Nanobody substitutions against a Chryseobacterium DUF4377 protein

The site on the DUF4377 domain-containing protein from Chryseobacterium posed a problem of mixed chemistry. Its strands and loops set acidic and basic side chains beside aromatic and aliphatic ones, so a binder had to cover greasy patches without stranding the neighboring charges away from water. Every structure and every shift in binding described here came from computation, and none was checked by experiment.

The target sequence was: MRTFSFLVIVFIFCSSKLKSQEHFLLPDSPAKCYLMKEGKFLREGDSARKWYLVIKKDSQREYFNNGKDYIKYKIEFLDNCSYKATVTAKTDGKYPLRIGDVITYKVVETDHQFLKVETVNYNRKDEIILEKIE

The starting nanobody (VHH) sequence was: EVQLVESGGGVVQPGGSLRLSCAASGFTTGFAGIYWYRQAAGIERELIASIRSRGRISYVDSVKGRFTISRDNSENTMYLQMNSLRAEDTGLYYCASTLYPNPYARFSEEYWGQGTLVTVSS

Computed backbone of the complex, before any changes:
């Protein structure tokens, strides 16, 4: 059996994720990146019980599984609209993230309390819509 | 398995009205957010209306005041009431949503309906 599968997986990973179409009809101009400096955020498409993110000064915690599990990060702002987060602790062994993994966050657009955030984990790029609720 | 199904399209004269429905099935919770897109022949699909997970509604200027989005969470159904229809409203109308399929998902998945055709002609 050939090892062609690995190259196909990498190709699919790099090219298979289509960006969502426009989510914000009339986005803030300029984007209000200060909204992500600290606070509590929900992920659109999920319930508050299932997932939320808390950002403080130099750390963030991602809570999931009805608040029973979390991933803790140390964060470092790269500029006004972006930061990197390094995993420092976690409760769930099933999650693919490991201690020391680095994820970059970039606020791309805002619309009132909603934020479109681009994330990069290794070579995988994705976009999420967050709602700031605190 | 998540599915979105549009209905309510048809042929109508200018000035007329239509009500589109977007029925969702396979969701483990209520609607998160629904986006209405329209695609006229030869043009890229455009976002025209949205309702966010917590009820914030937005419209493009070209439909504001004529189209009304609403939600019935008890039936997992979203509606687009289209009034004062014009020839330029002709096109395929799609509903779409972005969901996280399980508590461990790091990536959202995008779901689209099949589209429902609206034709405005005299």
């Amino acid at each position: 059996m050939r090892t062609f599968s690995f190259l196909v997986i990498v190709f699919i990973f790099c090219s298979s994720k289509l960006k969502s179409q426009e989510h914000f009809l009339l986005p803030d101009s300029p984007a209000k990146c200060y909204l992500m400096k600290e606070g509590k955020f929900l992920r659109e498409g999920d319930s508050a019980r299932k997932w939320y993110l808390v950002i403080k000064k130099d750390s963030q915690r991602e809570y999931f599984n009805n608040g029973k599990d979390y991933i803790k990060y140390k964060i470092e702002f790269l500029d006004n609209c972006s930061y990197k987060a390094t995993v420092t602790a976690k409760t769930d062994g099933k999650y693919p993230l490991r201690i020391g993994d680095v994820i970059t966050y970039k606020v791309v657009e805002t619309d009132h309390q909603f934020l479109k955030v681009e994330t990069v984990n290794y070579n995988r790029k994705d976009e999420i819509i967050l709602e700031k609720i605190e | 398995e998540v599915q979105l199904v549009e209905s309510g399209g048809g042929v109508v004269q200018p000035g007329g009205s239509l009500r589109l429905s977007c029925a969702a099935s396979g969701f483990t919770t209520g609607f998160a957010g629904i986006y209405w897109y329209r695609q006229a022949a030869g043009i890229e699909r455009e976002l025209i209306a949205s309702i966010r997970s917590r009820g914030r509604i937005s419209y493009v200027d070209s439909v504001k005041g004529r189209f009304t989005i609403s939600r019935d969470n008890s039936e997992n159904t979203m509606y687009l009431q289209m009034n004062s229809l014009r020839a330029e409203d002709t096109g395929l109308y799609y509903c779409a949503s972005t969901l996280y399929p399980n508590p461990y998902a790091r990536f959202s998945e995008e779901y689209w309906g099949q589209g429902t055709l609206v034709t405005v002609s005299s």

Residues were numbered sequentially along each chain, not by an antibody scheme. Each mutant was made from and compared with the template, meaning the best design so far.

The first mutant, R52→I in the binder's CDR2 loop, came out far behind in the prediction. The arginine had formed a salt bridge with target E44, hydrogen-bonded to the backbone of target H23, and rested against target F24 and F114. Isoleucine could supply neither polar bond, which may have mattered in this template, although no reliable pose emerged to check that.

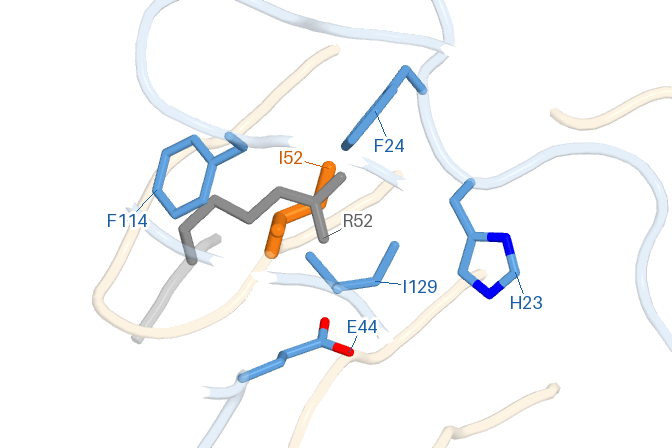
Binder R52→I beside target H23, F24, E44 and F114, with the old side chain gray, the new one orange and target residues blue. In every panel, a dashed line is a polar contact in that particular model; the discussion ignores those that don't recur across predictions.

Pairing R54→G in CDR2 with R106→L in CDR3 was strongly disfavored by the calculation. Both substitutions removed a salt bridge, from binder R54 to target E131 and from binder R106 to target E62. The nanobody could no longer be placed with confidence, and neither change could be blamed alone.

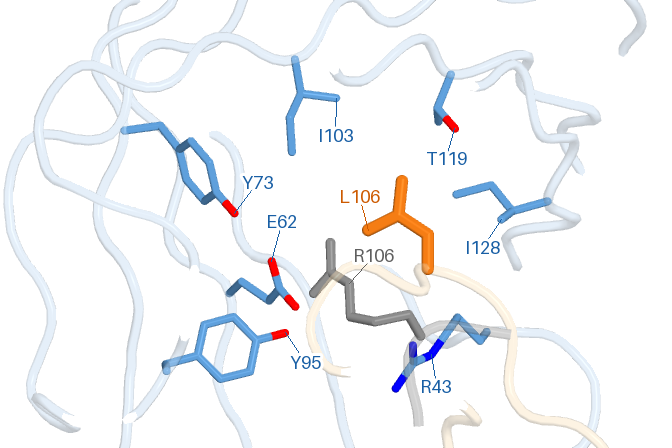
Binder R106→L among target R43, E62, Y95 and I128.

Y100→W in CDR3 underperformed in silico. The tyrosine had lain against target R43 and D46, with a backbone hydrogen bond to target G45. Tryptophan also reached target I128 but bonded to the backbone of target E44 instead, while binder W112 lost target Q21. The larger ring may have gained surface at the expense of the loop's fit.

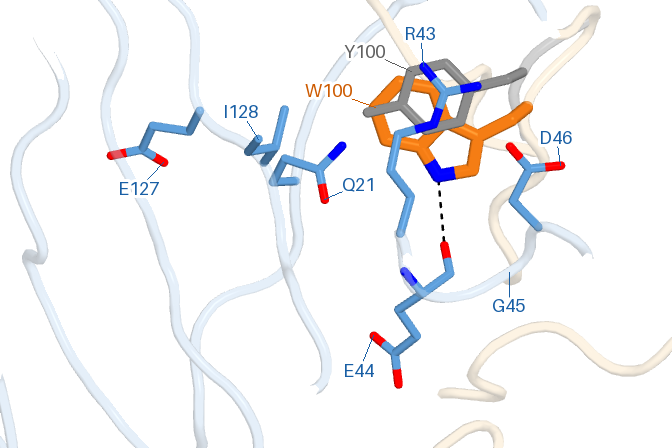
Binder Y100→W with target R43, E44, G45, D46 and I128.

A mutant combining T28→D in CDR1, S53→K in CDR2 and Y104→W in CDR3 came out about level in the prediction and was not kept. The aspartate found no steady partner, and the lysine added a hydrogen bond to the backbone of target D46. The tryptophan retained target F64 and Y95 but gave up D92 and K94, so gains and losses may have cancelled.

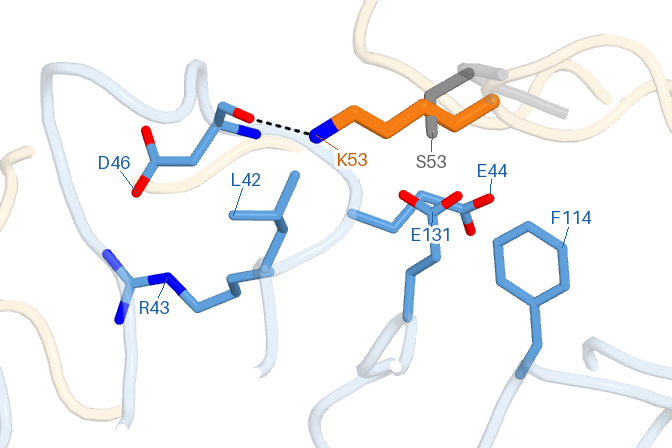
Binder S53→K near target E44, D46 and E131.

With S108→D in CDR3, the modelled interaction became much weaker. The serine had only grazed target D126 and E127. Placing a carboxylate near those acids plausibly caused repulsion, though no dependable structure emerged to show it.

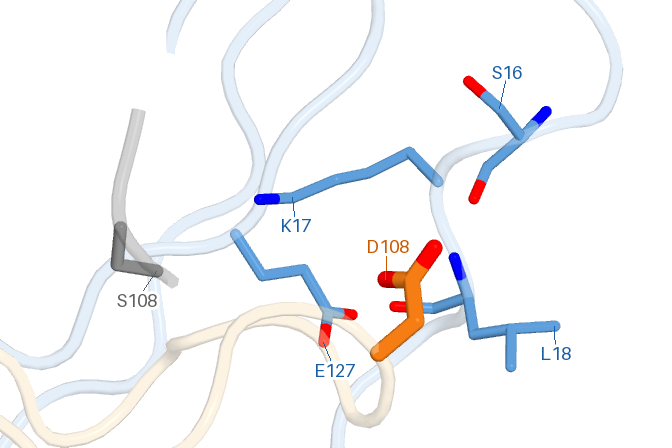
Binder S108→D, overlaid on the template's pose, near target K17, L18 and E127.

R52→S in CDR2 was far inferior by the score and left the pose unresolved. Serine was uncharged and probably too short to replace either the arginine's pairing with target E44 or its cover of target F24 and F114.

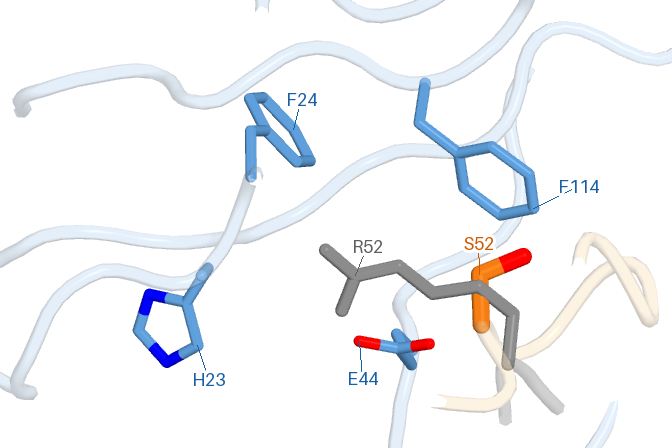
Binder R52→S, overlaid on the template's pose, beside target H23, F24, E44 and F114.

R52→N in CDR2, together with F107→R and E110→L in CDR3, fell far behind in the prediction. Besides giving up the bridge to target E44, this mutant replaced a ring that had leaned on target R124 and D126, and a glutamate that had brushed target K19, S20 and Q21. No trustworthy complex resulted.

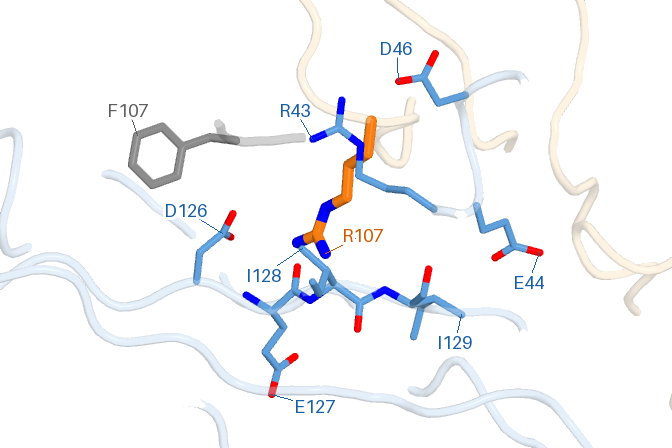
Binder F107→R, overlaid on the template's pose, near target R43, D126, E127 and I128.

Y35→F in CDR1, R54→Y in CDR2 and Y104→N in CDR3 together underperformed badly in silico. They removed the hydroxyl that had bonded to target E44, the charge paired with target E131, and the ring lying against target F64 and Y95. With the pose uncertain, any of these losses could have contributed.

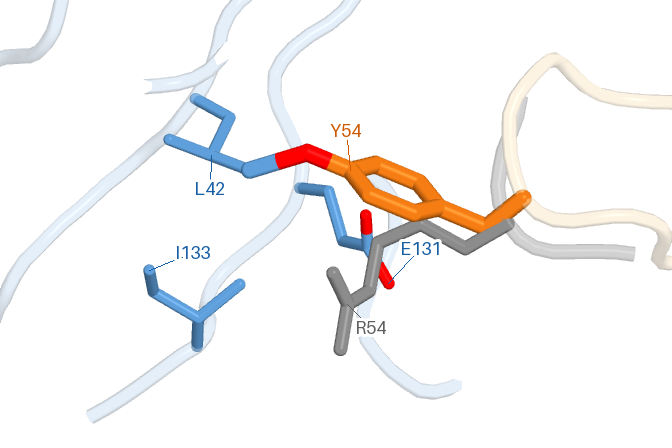
Binder R54→Y beside target L42, E131 and I133.

R52→N and F107→R as a pair were heavily disfavored by the calculation, again with no settled pose. The earlier drop with these two substitutions therefore did not require E110→L. The loss of the arginine's contacts at binder position 52 and a new positive charge near target R124 both remained possible causes.

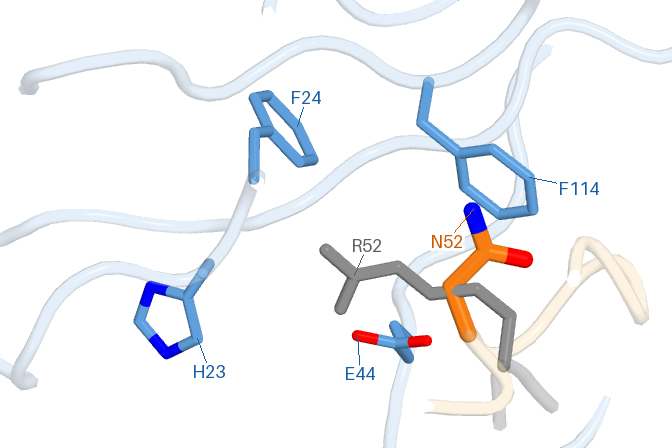
Binder R52→N, overlaid on the template's pose, beside target H23, F24, E44 and F114.

R52→I with F107→S came out ahead in the prediction and became the template. The isoleucine kept hydrophobic contact with target F24 and F114, while the serine hydrogen-bonded to target R124 and D126, where phenylalanine had merely rested. Since R52→I alone had fared so poorly, F107→S made the difference in this background. A small hydroxyl probably suited that charged pair better than a nonpolar ring, and the bridge to target E44 was evidently not indispensable.

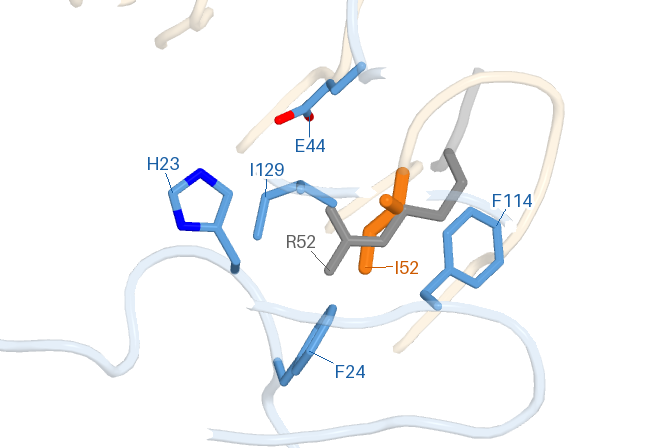
Binder R52→I among target H23, F24, E44, F114 and I129.

R54→P and Y59→S in CDR2, with Y104→K in CDR3, made the modelled interaction much weaker. Proline could not keep the salt bridge to target E131, and lysine replaced a ring that had met target F64 and Y95 and bonded to D69. Binder Y59 had only skimmed target L25 and L26. No reliable complex was available to separate these effects.

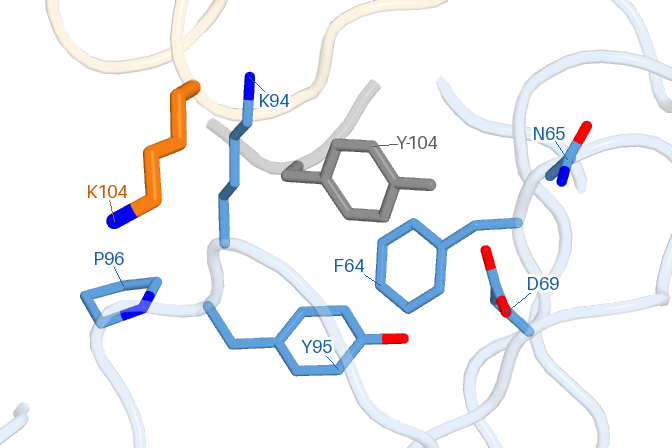
Binder Y104→K, overlaid on the template's pose, near target F64, D69, K94 and Y95.

I52→R with Y100→L and Y104→L was inferior by the score. The arginine formed salt bridges with target E22 and E44, and binder L100 still met target R43. However, binder L104 lost target F64, Y95 and D69, the pose shifted, and binder F31 lost its backbone bond to target G45. Removing the CDR3 rings may have outweighed the new charge pairs.

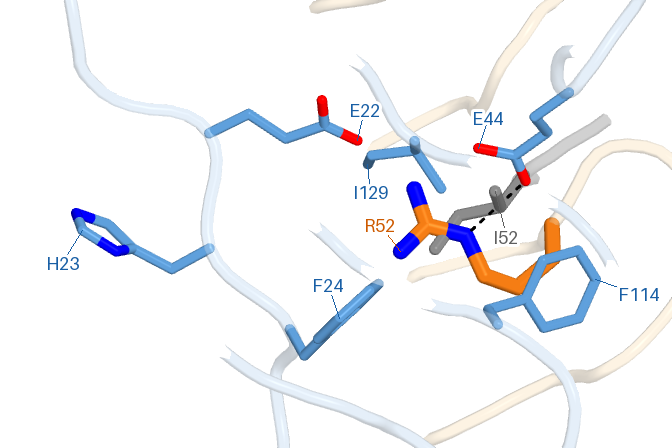
Binder I52→R with target E22, H23, F24, E44 and F114.

F31→N in CDR1, with R56→Y and S58→K in CDR2, fell far behind in the prediction. Binder F31 had lain against target G45 and S47, R56 had paired with target D111 and bonded to H112, and S58 had touched target L25. A long, charged lysine may have fitted poorly beside that leucine, but the uncertain pose left the cause open.

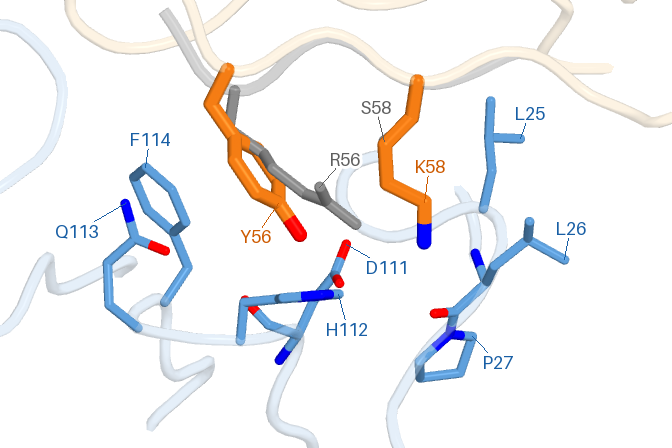
Binder R56→Y and S58→K, overlaid on the template's pose, near target L25, D111, H112 and F114.

G33→P in CDR1, with I52→R and R56→Y, outperformed the template in silico, and all three were carried forward. Proline rested on target E44, which glycine had hardly reached. The restored arginine regained its bonds to target E44 and the H23 backbone. The tyrosine hydrogen-bonded to target D111 and H112 while covering F114, so a positive charge was not essential there. Binder Y35 lost target E44, but Y100 gained target I128 and the I129 backbone. The gain belonged to the combination, as none of the three was isolated.

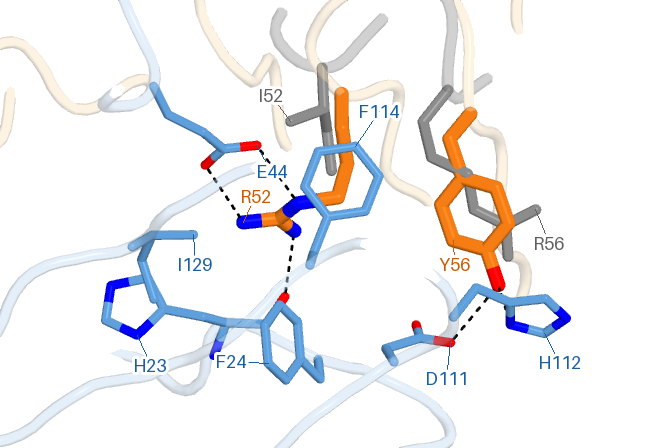
Binder I52→R and R56→Y with target F24, E44, D111, H112 and F114.

S50→M with R52→N, both in CDR2, was disfavored by the calculation. Methionine made fuller contact with target L25, but asparagine kept only target F114 of the arginine's partners. The pose shifted, binder Y56 lost its bond to target D111, and binder R54 approached the like charge of target R49. The added nonpolar contact apparently did not compensate.

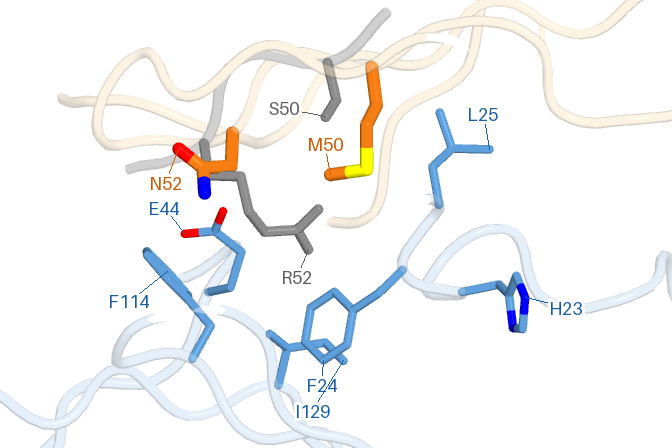
Binder R52→N and S50→M beside target F24, L25, E44 and F114.

T98→N in CDR3 was superior by the score and became the template. The threonine had scarcely reached target H23, whereas asparagine hydrogen-bonded to target Q21. Binder Y37 also gained a bond to that glutamine, and binder E110 moved onto it from target K19. The amide probably helped organize a small polar network there.

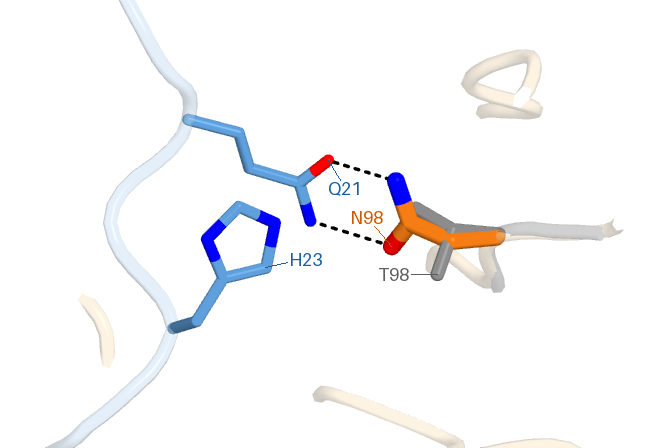
Binder T98→N with target Q21 and H23.

Y35→H in CDR1 with S53→P in CDR2 came out behind in the prediction. Histidine bonded to target E22, where tyrosine had leaned on H23, and proline traded the serine's bond to target E131 for contact with E44. Binder Y37 lost its bonds to target Q21 and the E22 backbone, suggesting that the pair disturbed more than it added.

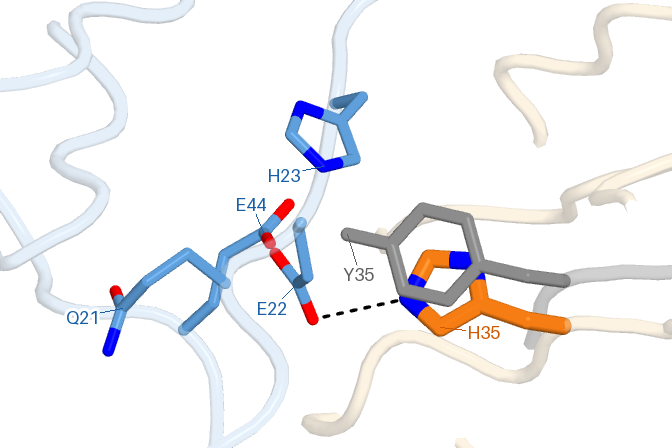
Binder Y35→H near target Q21, E22, H23 and E44.

The best design overall carried G33→P, R56→Y, T98→N and F107→S, with arginine restored at position 52. It came out far ahead of the starting nanobody in the prediction, with a confidently modelled interface.

Its sequence was: EVQLVESGGGVVQPGGSLRLSCAASGFTTGFAPIYWYRQAAGIERELIASIRSRGYISYVDSVKGRFTISRDNSENTMYLQMNSLRAEDTGLYYCASNLYPNPYARSSEEYWGQGTLVTVSS

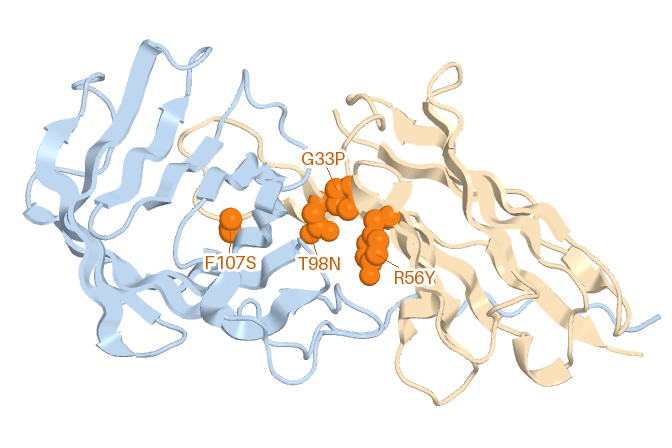
The final complex, with the target pale blue, the binder pale orange and side chains that differ from the start as orange spheres.

The predictions favored a CDR2 that served polar and greasy groups together. Binder R52 paired with target E44 while covering F24 and F114, binder Y56 engaged target D111, H112 and F114, and binder S53 and R54 held target E131. Nearby, binder P33 rested on target E44. In CDR3, the preferred designs kept tyrosine at 100 against target R43 and at 104 against target F64 and Y95. Binder N98 and framework Y37 supplied hydrogen bonds to target Q21. Serine at 107 was favored alongside I52, though its bonds did not persist in the final model.

The calculations argued against an acid at binder position 108, tryptophan at 100 and short polar residues at 52, where isoleucine was tolerated only with S107. Mutants that removed R54 or the aromatic ring at 104, or put arginine at 107, also fell behind, though always in company with other substitutions.